# Reading the interface of a minibinder against a Marivivens DUF6497 protein

The starting design is a 90-residue minibinder that lays a four-stranded sheet and one helix against a DUF6497 family protein from Marivivens. All structures and changes in binding described here come from computation, and none has been measured.

Target sequence: MKRFGVFMAVVCATAAGAQDIALPSGASATLFETLPEETLVRFRFMSDGLAADTDYDLIAADMTALCETTAGEVPSGLNRAVVSLSSQALPLGAVAPEVVQFFEAYTIEDGRCMWEPF

Starting binder: MEEKKYRAFIFLLKGDEIVKVKTPTSTKEEIKEVLKKAVEDFKKEGYDEMAVKLFNLEKKKIQSLWITPENVESLEKLEEILELKLEKLQ

Predicted starting complex, target first:
């Protein structure tokens, strides 16, 4: 006995919208919030595999890769982004002791993200 | 004897103004005092946002936070969380 079409119904049920992004570190991240502001756009990512004790050179590579996935989404006339990566999806400006987070700023030129130290 | 291996970068934002505090390489206790003052200034001077990066230069570890007043339960809680983040760099 064969059930034709069952796989198609399961596929329809899994279409959630958010998509995992593979990072240079081997972790994955999901964009959970985009916040346009007057002079920049914030792209806020989460990864449940994010560790507090990760070497920050590896985090920097991940953050640049995340910025480059969003560079095409920056509105015409803006060329700056702030990217955040956190272990949980928190509101902007919220803090929790168990949540790991990182943020970096970039200038976007020709689809490339140029790190902008604070 | 305390080891000088930590730094803090603290950014206080109000409109277009950014006040930047970047410590020299310091002990953990010196960083705690800088953080306490920054939290007090954040409230007292009415800044819109505070961004913090904490570094252990020996182990190449970072902790960071982006903070707004409406999303923090209290300044004492914020100070406590920043100290816990500093301890995680150990």

The binder's fourth strand runs from target Tyr56, where binder Lys60 makes a backbone hydrogen bond, along the target strand spanning Gln101 to Glu104. Binder Ala51, Lys53, Ser64 and Trp66 gather around target Phe103. The first two strands meet the target's terminal Phe118, while the second helix rests on the loop around target Pro97.

## Candidate 1

With the starting design as the baseline, valine in place of Lys20, phenylalanine in place of Leu57 and methionine in place of Leu84 sharply lower predicted affinity. Originally, binder Lys20 lies against target Phe118, binder Leu57 grazes target Tyr56, and binder Leu84 rests on target Pro97. The variant cannot be placed reliably, so there are no new contacts to explain the loss.

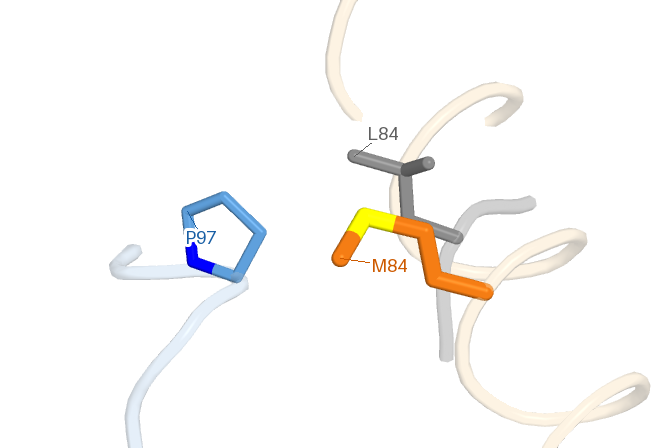
Methionine in place of Leu84 beside target Pro97, with the old side chain gray, the new one orange and the target blue. Here and below, any dashes link polar atoms that lie close in one sampled model; the text goes by what most predictions agree on, which may be fewer bonds.

## Candidate 2

If the binder takes lysine in place of Phe11, arginine in place of Lys53 and arginine in place of Leu84, the complex is expected to form far less readily. No dependable arrangement emerges. Charged groups replace the nonpolar partners of target Phe118 and Pro97, which plausibly costs more than exchanging one cation for another beside target Glu104.

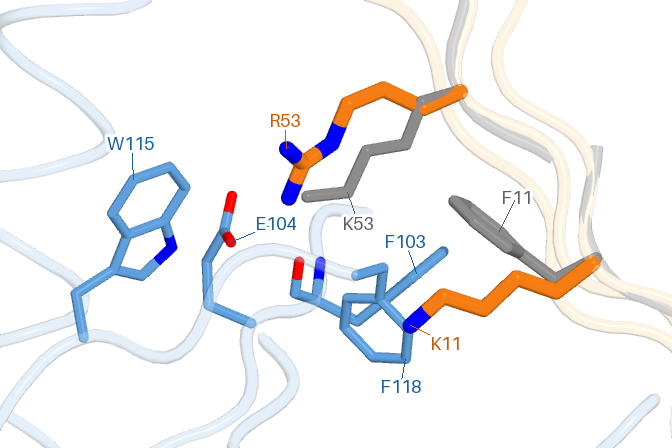
Arginine in place of Lys53 and lysine in place of Phe11, overlaid on the earlier pose near target Phe103, Glu104 and Phe118.

## Candidate 3

Where the binder has tryptophan in place of Phe11, serine in place of Gln63 and arginine in place of Ser64, modelled affinity falls steeply. Binder Phe11 originally meets target Phe118, and binder Ser64 hydrogen-bonds to the backbone of target Gln101. Larger side chains might crowd both sites, but the variant's placement is too uncertain to tell.

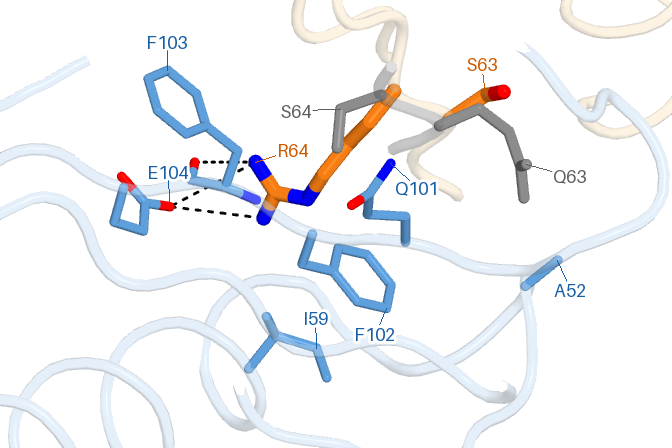
Arginine in place of Ser64 and serine in place of Gln63, with target Ala52 and Gln101 to Glu104.

## Candidate 4

Predicted binding with serine in place of Lys60, phenylalanine in place of Trp66 and aspartate in place of Thr68 trails that of the current lead, still the starting design. The binder shifts, giving up backbone hydrogen bonds to target Tyr56 and Gly93. Its smaller ring meets target Val99 and Gln101, whereas the tryptophan reaches target Arg42, Leu92, Phe103 and Phe118. Both ends of the fourth strand seem loosened.

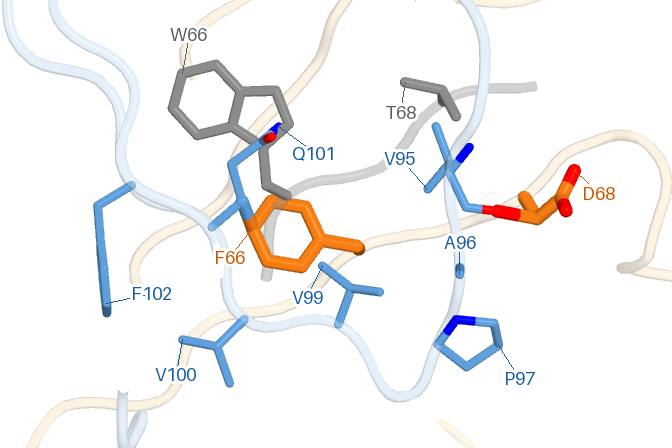
Phenylalanine in place of Trp66 and aspartate in place of Thr68, with the old binder superposed, near target Val95, Val99 and Gln101.

## Candidate 5

Methionine in place of Phe55, aspartate in place of Ile67 and methionine in place of Asn71 make the design bind worse in the model. Binder Met55 still touches target Tyr56, but binder Met71 lacks the amide that bonds to the backbone of target Leu92 and lies against target Val95 and Pro97. The binder shifts, perhaps partly because that polar anchor is gone.

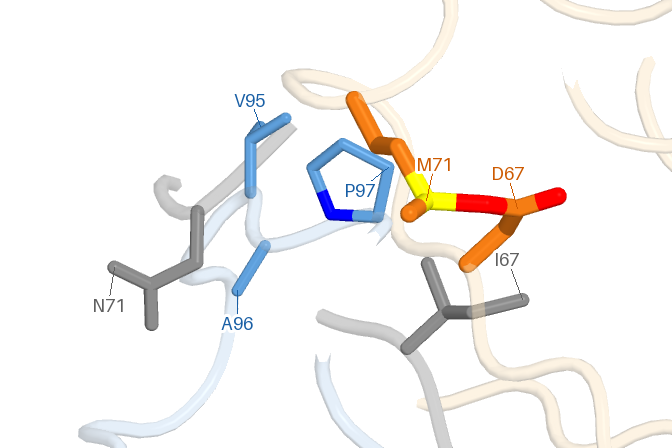
Methionine in place of Asn71 and aspartate in place of Ile67, with the old binder superposed, near target Val95 to Pro97.

## Candidate 6

Relative to the current lead, asparagine in place of Lys60 and leucine in place of Ser64 greatly lower computed affinity. Binder Asn60 lets go of target Asp55 and Tyr56. Binder Leu64 has no hydroxyl for the backbone of target Gln101 and sits against target Val100 and Phe102 in a displaced complex. The new nonpolar contact apparently cannot repay the lost hydrogen bonds.

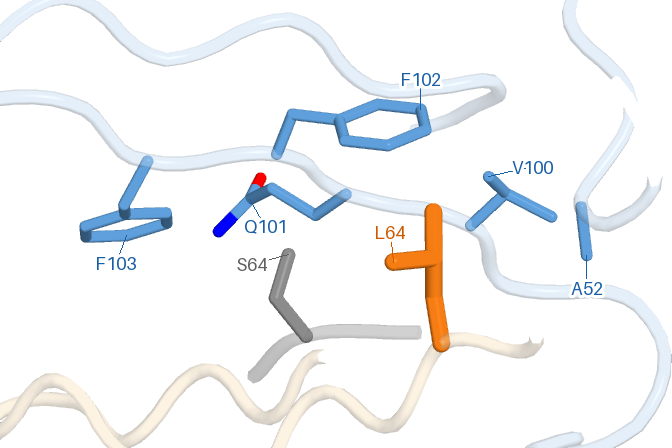
Leucine in place of Ser64, with target Val100 to Phe103.

## Candidate 7

Given glycine in place of Ala51, arginine in place of Lys53 and proline in place of Phe55, the complex is predicted to form less readily. The arginine keeps the salt bridge to target Glu104 and the proline still meets target Tyr56, but the glycine hardly reaches target Phe103. Glycine and proline are also poor strand formers, so the sheet itself may suffer.

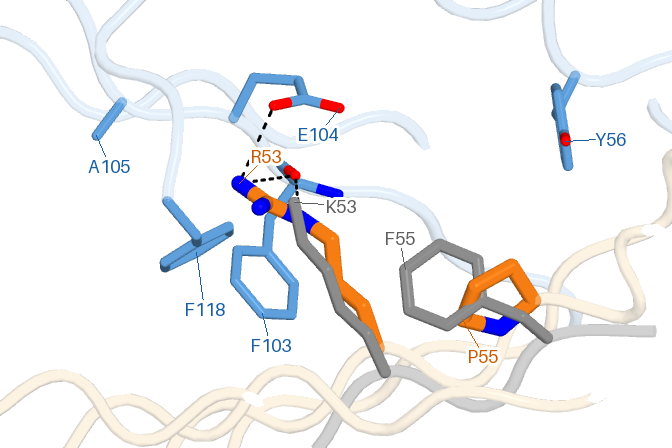
Arginine in place of Lys53 and proline in place of Phe55, with target Tyr56, Phe103 and Glu104.

## Candidate 8

With glutamate in place of Lys60 and tyrosine in place of Lys88, predicted affinity drops sharply. Binder Glu60 brings a negative charge close to target Asp55 and Asp57, making repulsion a likely contributor. The tyrosine also gives up the lysine's hydrogen bond to the backbone of target Pro97, so the cost may be shared.

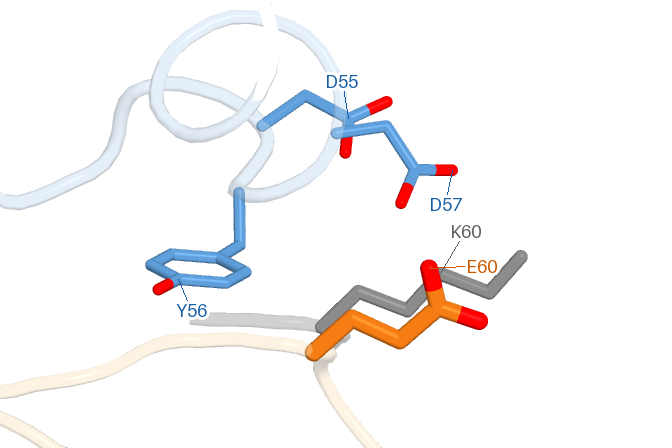
Glutamate in place of Lys60, with target Asp55, Tyr56 and Asp57.

## Candidate 9

Modelled binding with methionine in place of Leu65 and glutamine in place of Asn71 falls far behind the current lead. Binder Leu65 originally contacts target Val95, and binder Asn71 bonds to the backbone of target Leu92. Both substitutions are conservative, yet no trustworthy placement results, which may mean this target loop is sensitive to side-chain length and shape.

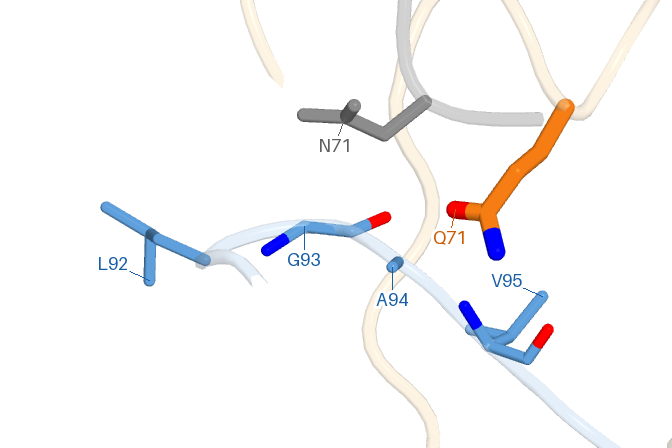
Glutamine in place of Asn71, overlaid on the earlier pose beside target Leu92 to Val95.

## Candidate 10

Leucine in place of both Ile62 and Gln63, with isoleucine in place of Asn71, makes predicted binding much worse. Binder Leu62 keeps target Tyr56 and Phe102 as partners, and binder Leu63 settles against target Ala52. The trouble more likely lies at the target loop, where binder Ile71 now touches target Val95 and the hydrogen bonds to target Leu92 and Gly93 disappear.

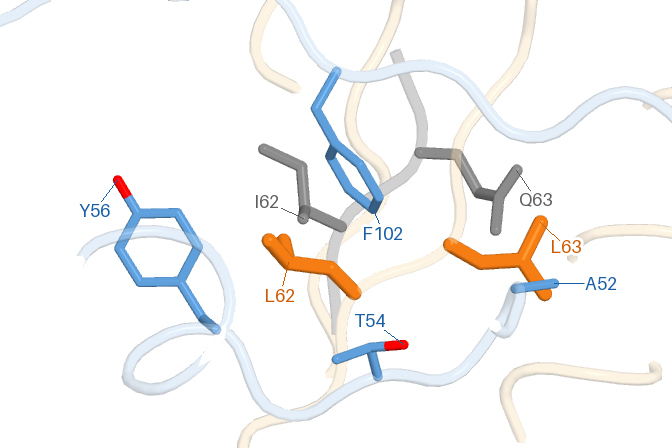
Leucine in place of Ile62 and Gln63, with target Ala52, Tyr56 and Phe102.

## Candidate 11

Against the current lead, phenylalanine in place of both Lys22 and Lys60, with tyrosine in place of Lys61, lowers expected affinity severely. The three lysines originally contact target Phe118, Asp55, Tyr56 and Asp53. The variant has no reliable docking geometry, but removing positive charge beside an acidic loop and the target's C-terminus is a plausible cause.

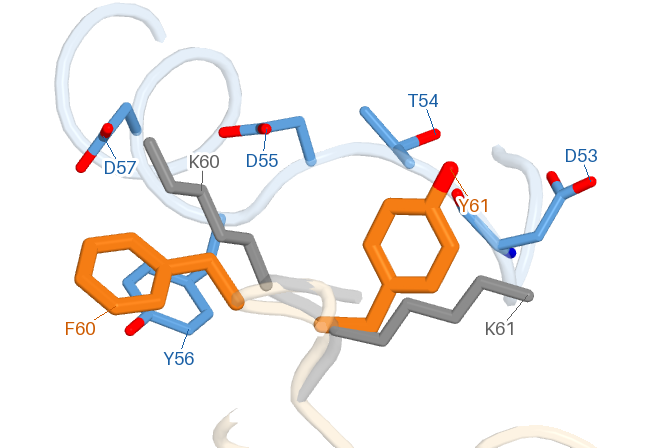
Phenylalanine in place of Lys60 and tyrosine in place of Lys61, overlaid on the earlier pose near target Asp53 to Asp57.

## Candidate 12

If the binder carries tryptophan in place of Lys20, methionine in place of Gln63 and glutamate in place of Ile67, the modelled complex forms much less readily. Of the original residues, only binder Lys20 makes substantial contact, with target Phe118. The variant's position is unresolved, and the contacts leave the cause open.

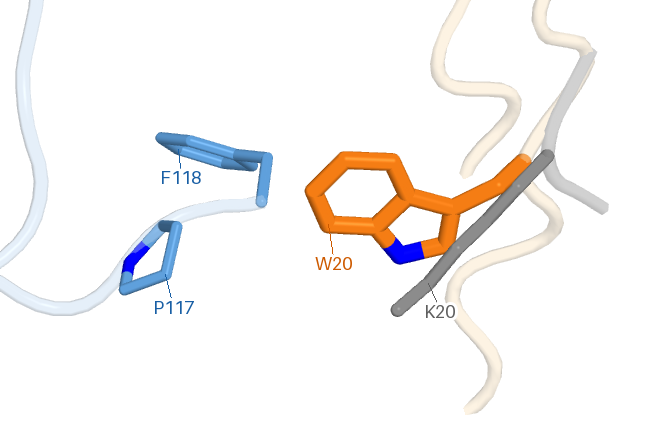
Tryptophan in place of Lys20, overlaid on the earlier pose beside target Pro117 and Phe118.

## Candidate 13

Where methionine stands in place of Phe11 and aspartate in place of Ile81, computed affinity plunges. The isoleucine covers target Val95 and Pro97, whereas the aspartate only brushes the proline, probably because a carboxylate suits that nonpolar patch poorly. The binder slides, its residue 11 moving from target Phe118 to target Phe103 and Glu104, and the backbone bond to target Tyr56 breaks.

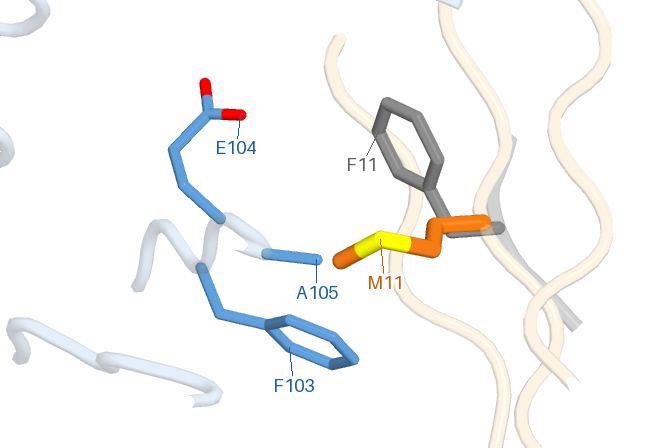
Methionine in place of Phe11, with the old binder superposed, near target Phe103 to Ala105.

## Candidate 14

Predicted binding with arginine in place of Ile62 and alanine in place of Ile81 surpasses that of the current lead. Binder Arg62 preserves the packing against target Tyr56 and Phe102 and adds a salt bridge to target Glu104. Nearby, binder Lys60 now pairs with target Asp55 and Asp57. Binder Ala81 keeps target Pro97 but releases target Val95. The added charge pairing is the likeliest explanation, though neither substitution is tested alone. Both carry forward in the new lead.

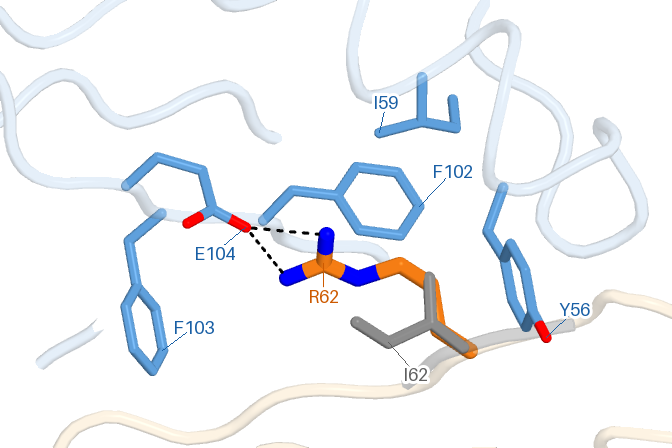
Arginine in place of Ile62, with target Tyr56, Phe102 and Glu104.

## Candidate 15

Isoleucine in place of Asn56, tryptophan in place of Leu57 and asparagine in place of Lys88 make the design bind far worse in the model. In the current lead, binder Leu57 leans on target Tyr56 and binder Lys88 forms a salt bridge with target Glu98. The variant docks differently, perhaps for want of these supports, and none of its new residues holds a lasting contact.

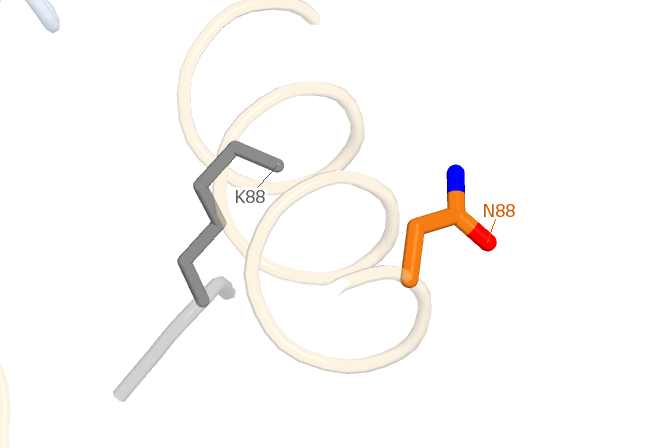
Asparagine in place of Lys88, with the old binder superposed and no target residue near enough to draw.

## Candidate 16

Compared with the current lead, asparagine in place of Leu13, aspartate in place of Ser64 and tyrosine in place of Trp66 raise predicted affinity. Binder residue 64 moves its hydrogen bond from the backbone of target Gln101 to that of target Phe103, which binder Arg62 now also engages. Binder Tyr66 keeps target Phe103, trades target Val82 and Phe118 for Leu92 and Gly93, and hydrogen-bonds to target Arg42. Binder residue 13 stays out of contact, so a better polar fit along the fourth strand probably explains the gain. All three substitutions join the lead.

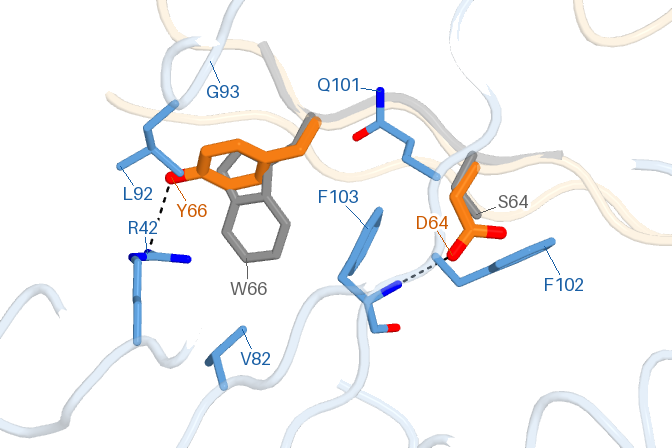
Tyrosine in place of Trp66 and aspartate in place of Ser64, with target Arg42, Leu92, Gly93 and Gln101 to Phe103.

## Candidate 17

With glutamine in place of both Ala51 and Leu57, and alanine in place of Val72, the complex is expected to form far less readily. The glutamines only skim target Phe103 and Tyr56, where the original residues sit snugly, while binder residue 72 remains marginal. Polar amides seem poor replacements for hydrocarbon against these rings.

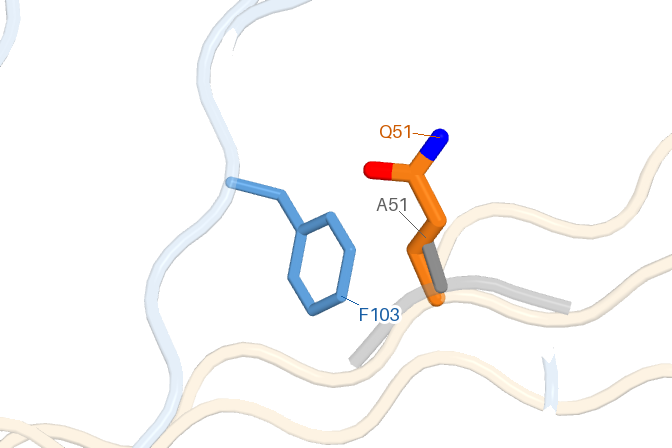
Glutamine in place of Ala51 beside target Phe103.

## Candidate 18

Where the binder has tyrosine in place of Lys22 and methionine in place of Leu65, modelled affinity declines. Binder Tyr22 leaves target Phe118 and merely grazes target Pro117, and binder Met65 loses the leucine's faint contacts. Binder Phe9 and Lys20 also leave target Phe118, while binder Ala51 moves onto it from target Phe103, suggesting a poorer fit around the target's terminus.

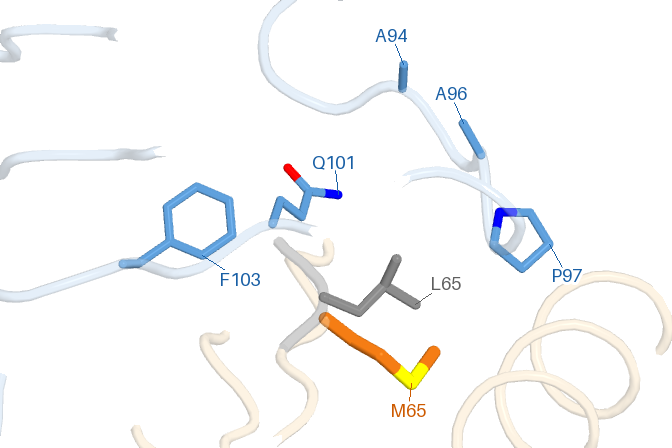
Methionine in place of Leu65, with target Ala96, Pro97, Gln101 and Phe103.

## Candidate 19

Computed binding with serine in place of Ala51 and isoleucine in place of Leu65 lags far behind the current lead. Binder Ser51 scarcely meets target Phe103, and binder Lys53 and Asp64 lose their packing on it too. Binder Ile65 makes no stable contact. Even a small hydroxyl may disturb this cluster, although the isoleucine could contribute.

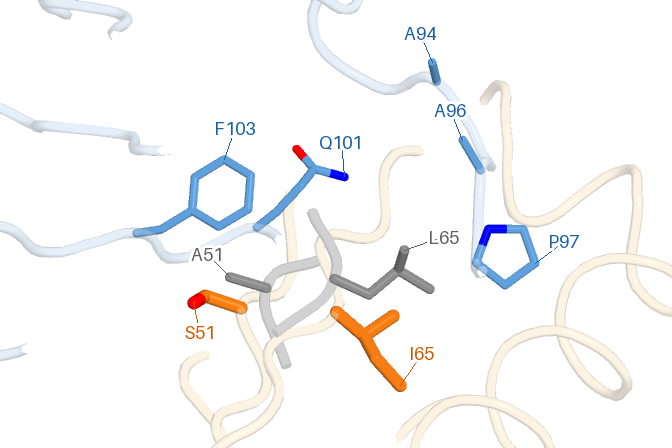
Isoleucine in place of Leu65 and serine in place of Ala51, with target Pro97, Gln101 and Phe103.

## The resulting design and what the target asks for

The best design is candidate 16, predicted to bind far better than the start. It carries Arg62 and Ala81 from candidate 14, together with Asn13, Asp64 and Tyr66.

Final binder: MEEKKYRAFIFLNKGDEIVKVKTPTSTKEEIKEVLKKAVEDFKKEGYDEMAVKLFNLEKKKRQDLYITPENVESLEKLEEALELKLEKLQ

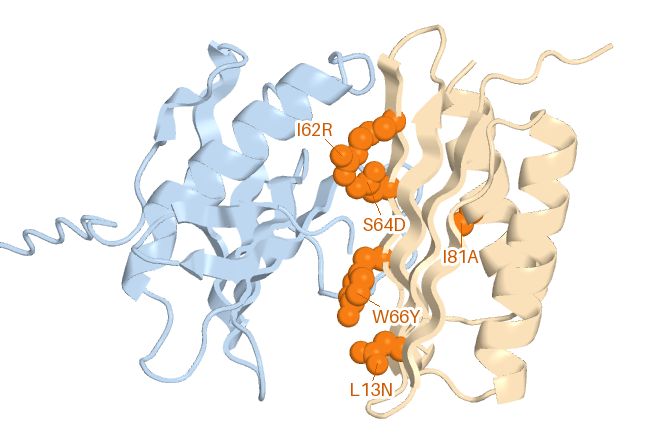
The whole final complex, with the target pale blue, the binder pale orange and side chains that differ from the start as orange spheres.

The predictions favor a fourth strand that combines packing with well-placed polar groups, although every candidate changes several residues, so individual preferences remain inferences. Binder position 60 suits a lysine between target Asp55 and Asp57. Position 62 suits an arginine that lies along target Tyr56 and Phe102 and joins binder Lys53 at target Glu104. Binder position 64 favors a short hydrogen-bonding side chain, and position 66 an aromatic ring with a polar tip for target Arg42.

Around that strand, the predictions favor nonpolar cover for the target's rings: binder Ala51 on target Phe103, binder Phe55 and Leu57 on target Tyr56, and binder Ala81 and Leu84 on target Pro97. Binder Phe9, Phe11, Lys20 and Lys22 surround target Phe118, while binder Thr68, Asn71, Lys85 and Lys88 hold the backbone of the target loop from Gly93 to Val99.

The binder changes to avoid, on these predictions, are acids at positions 60 and 81, larger side chains such as leucine or arginine at 64, and replacement of Phe11, Ala51, Lys60, Leu65 or Asn71. Extra hydrophobic contact is not favored when it costs a hydrogen bond to the target's backbone.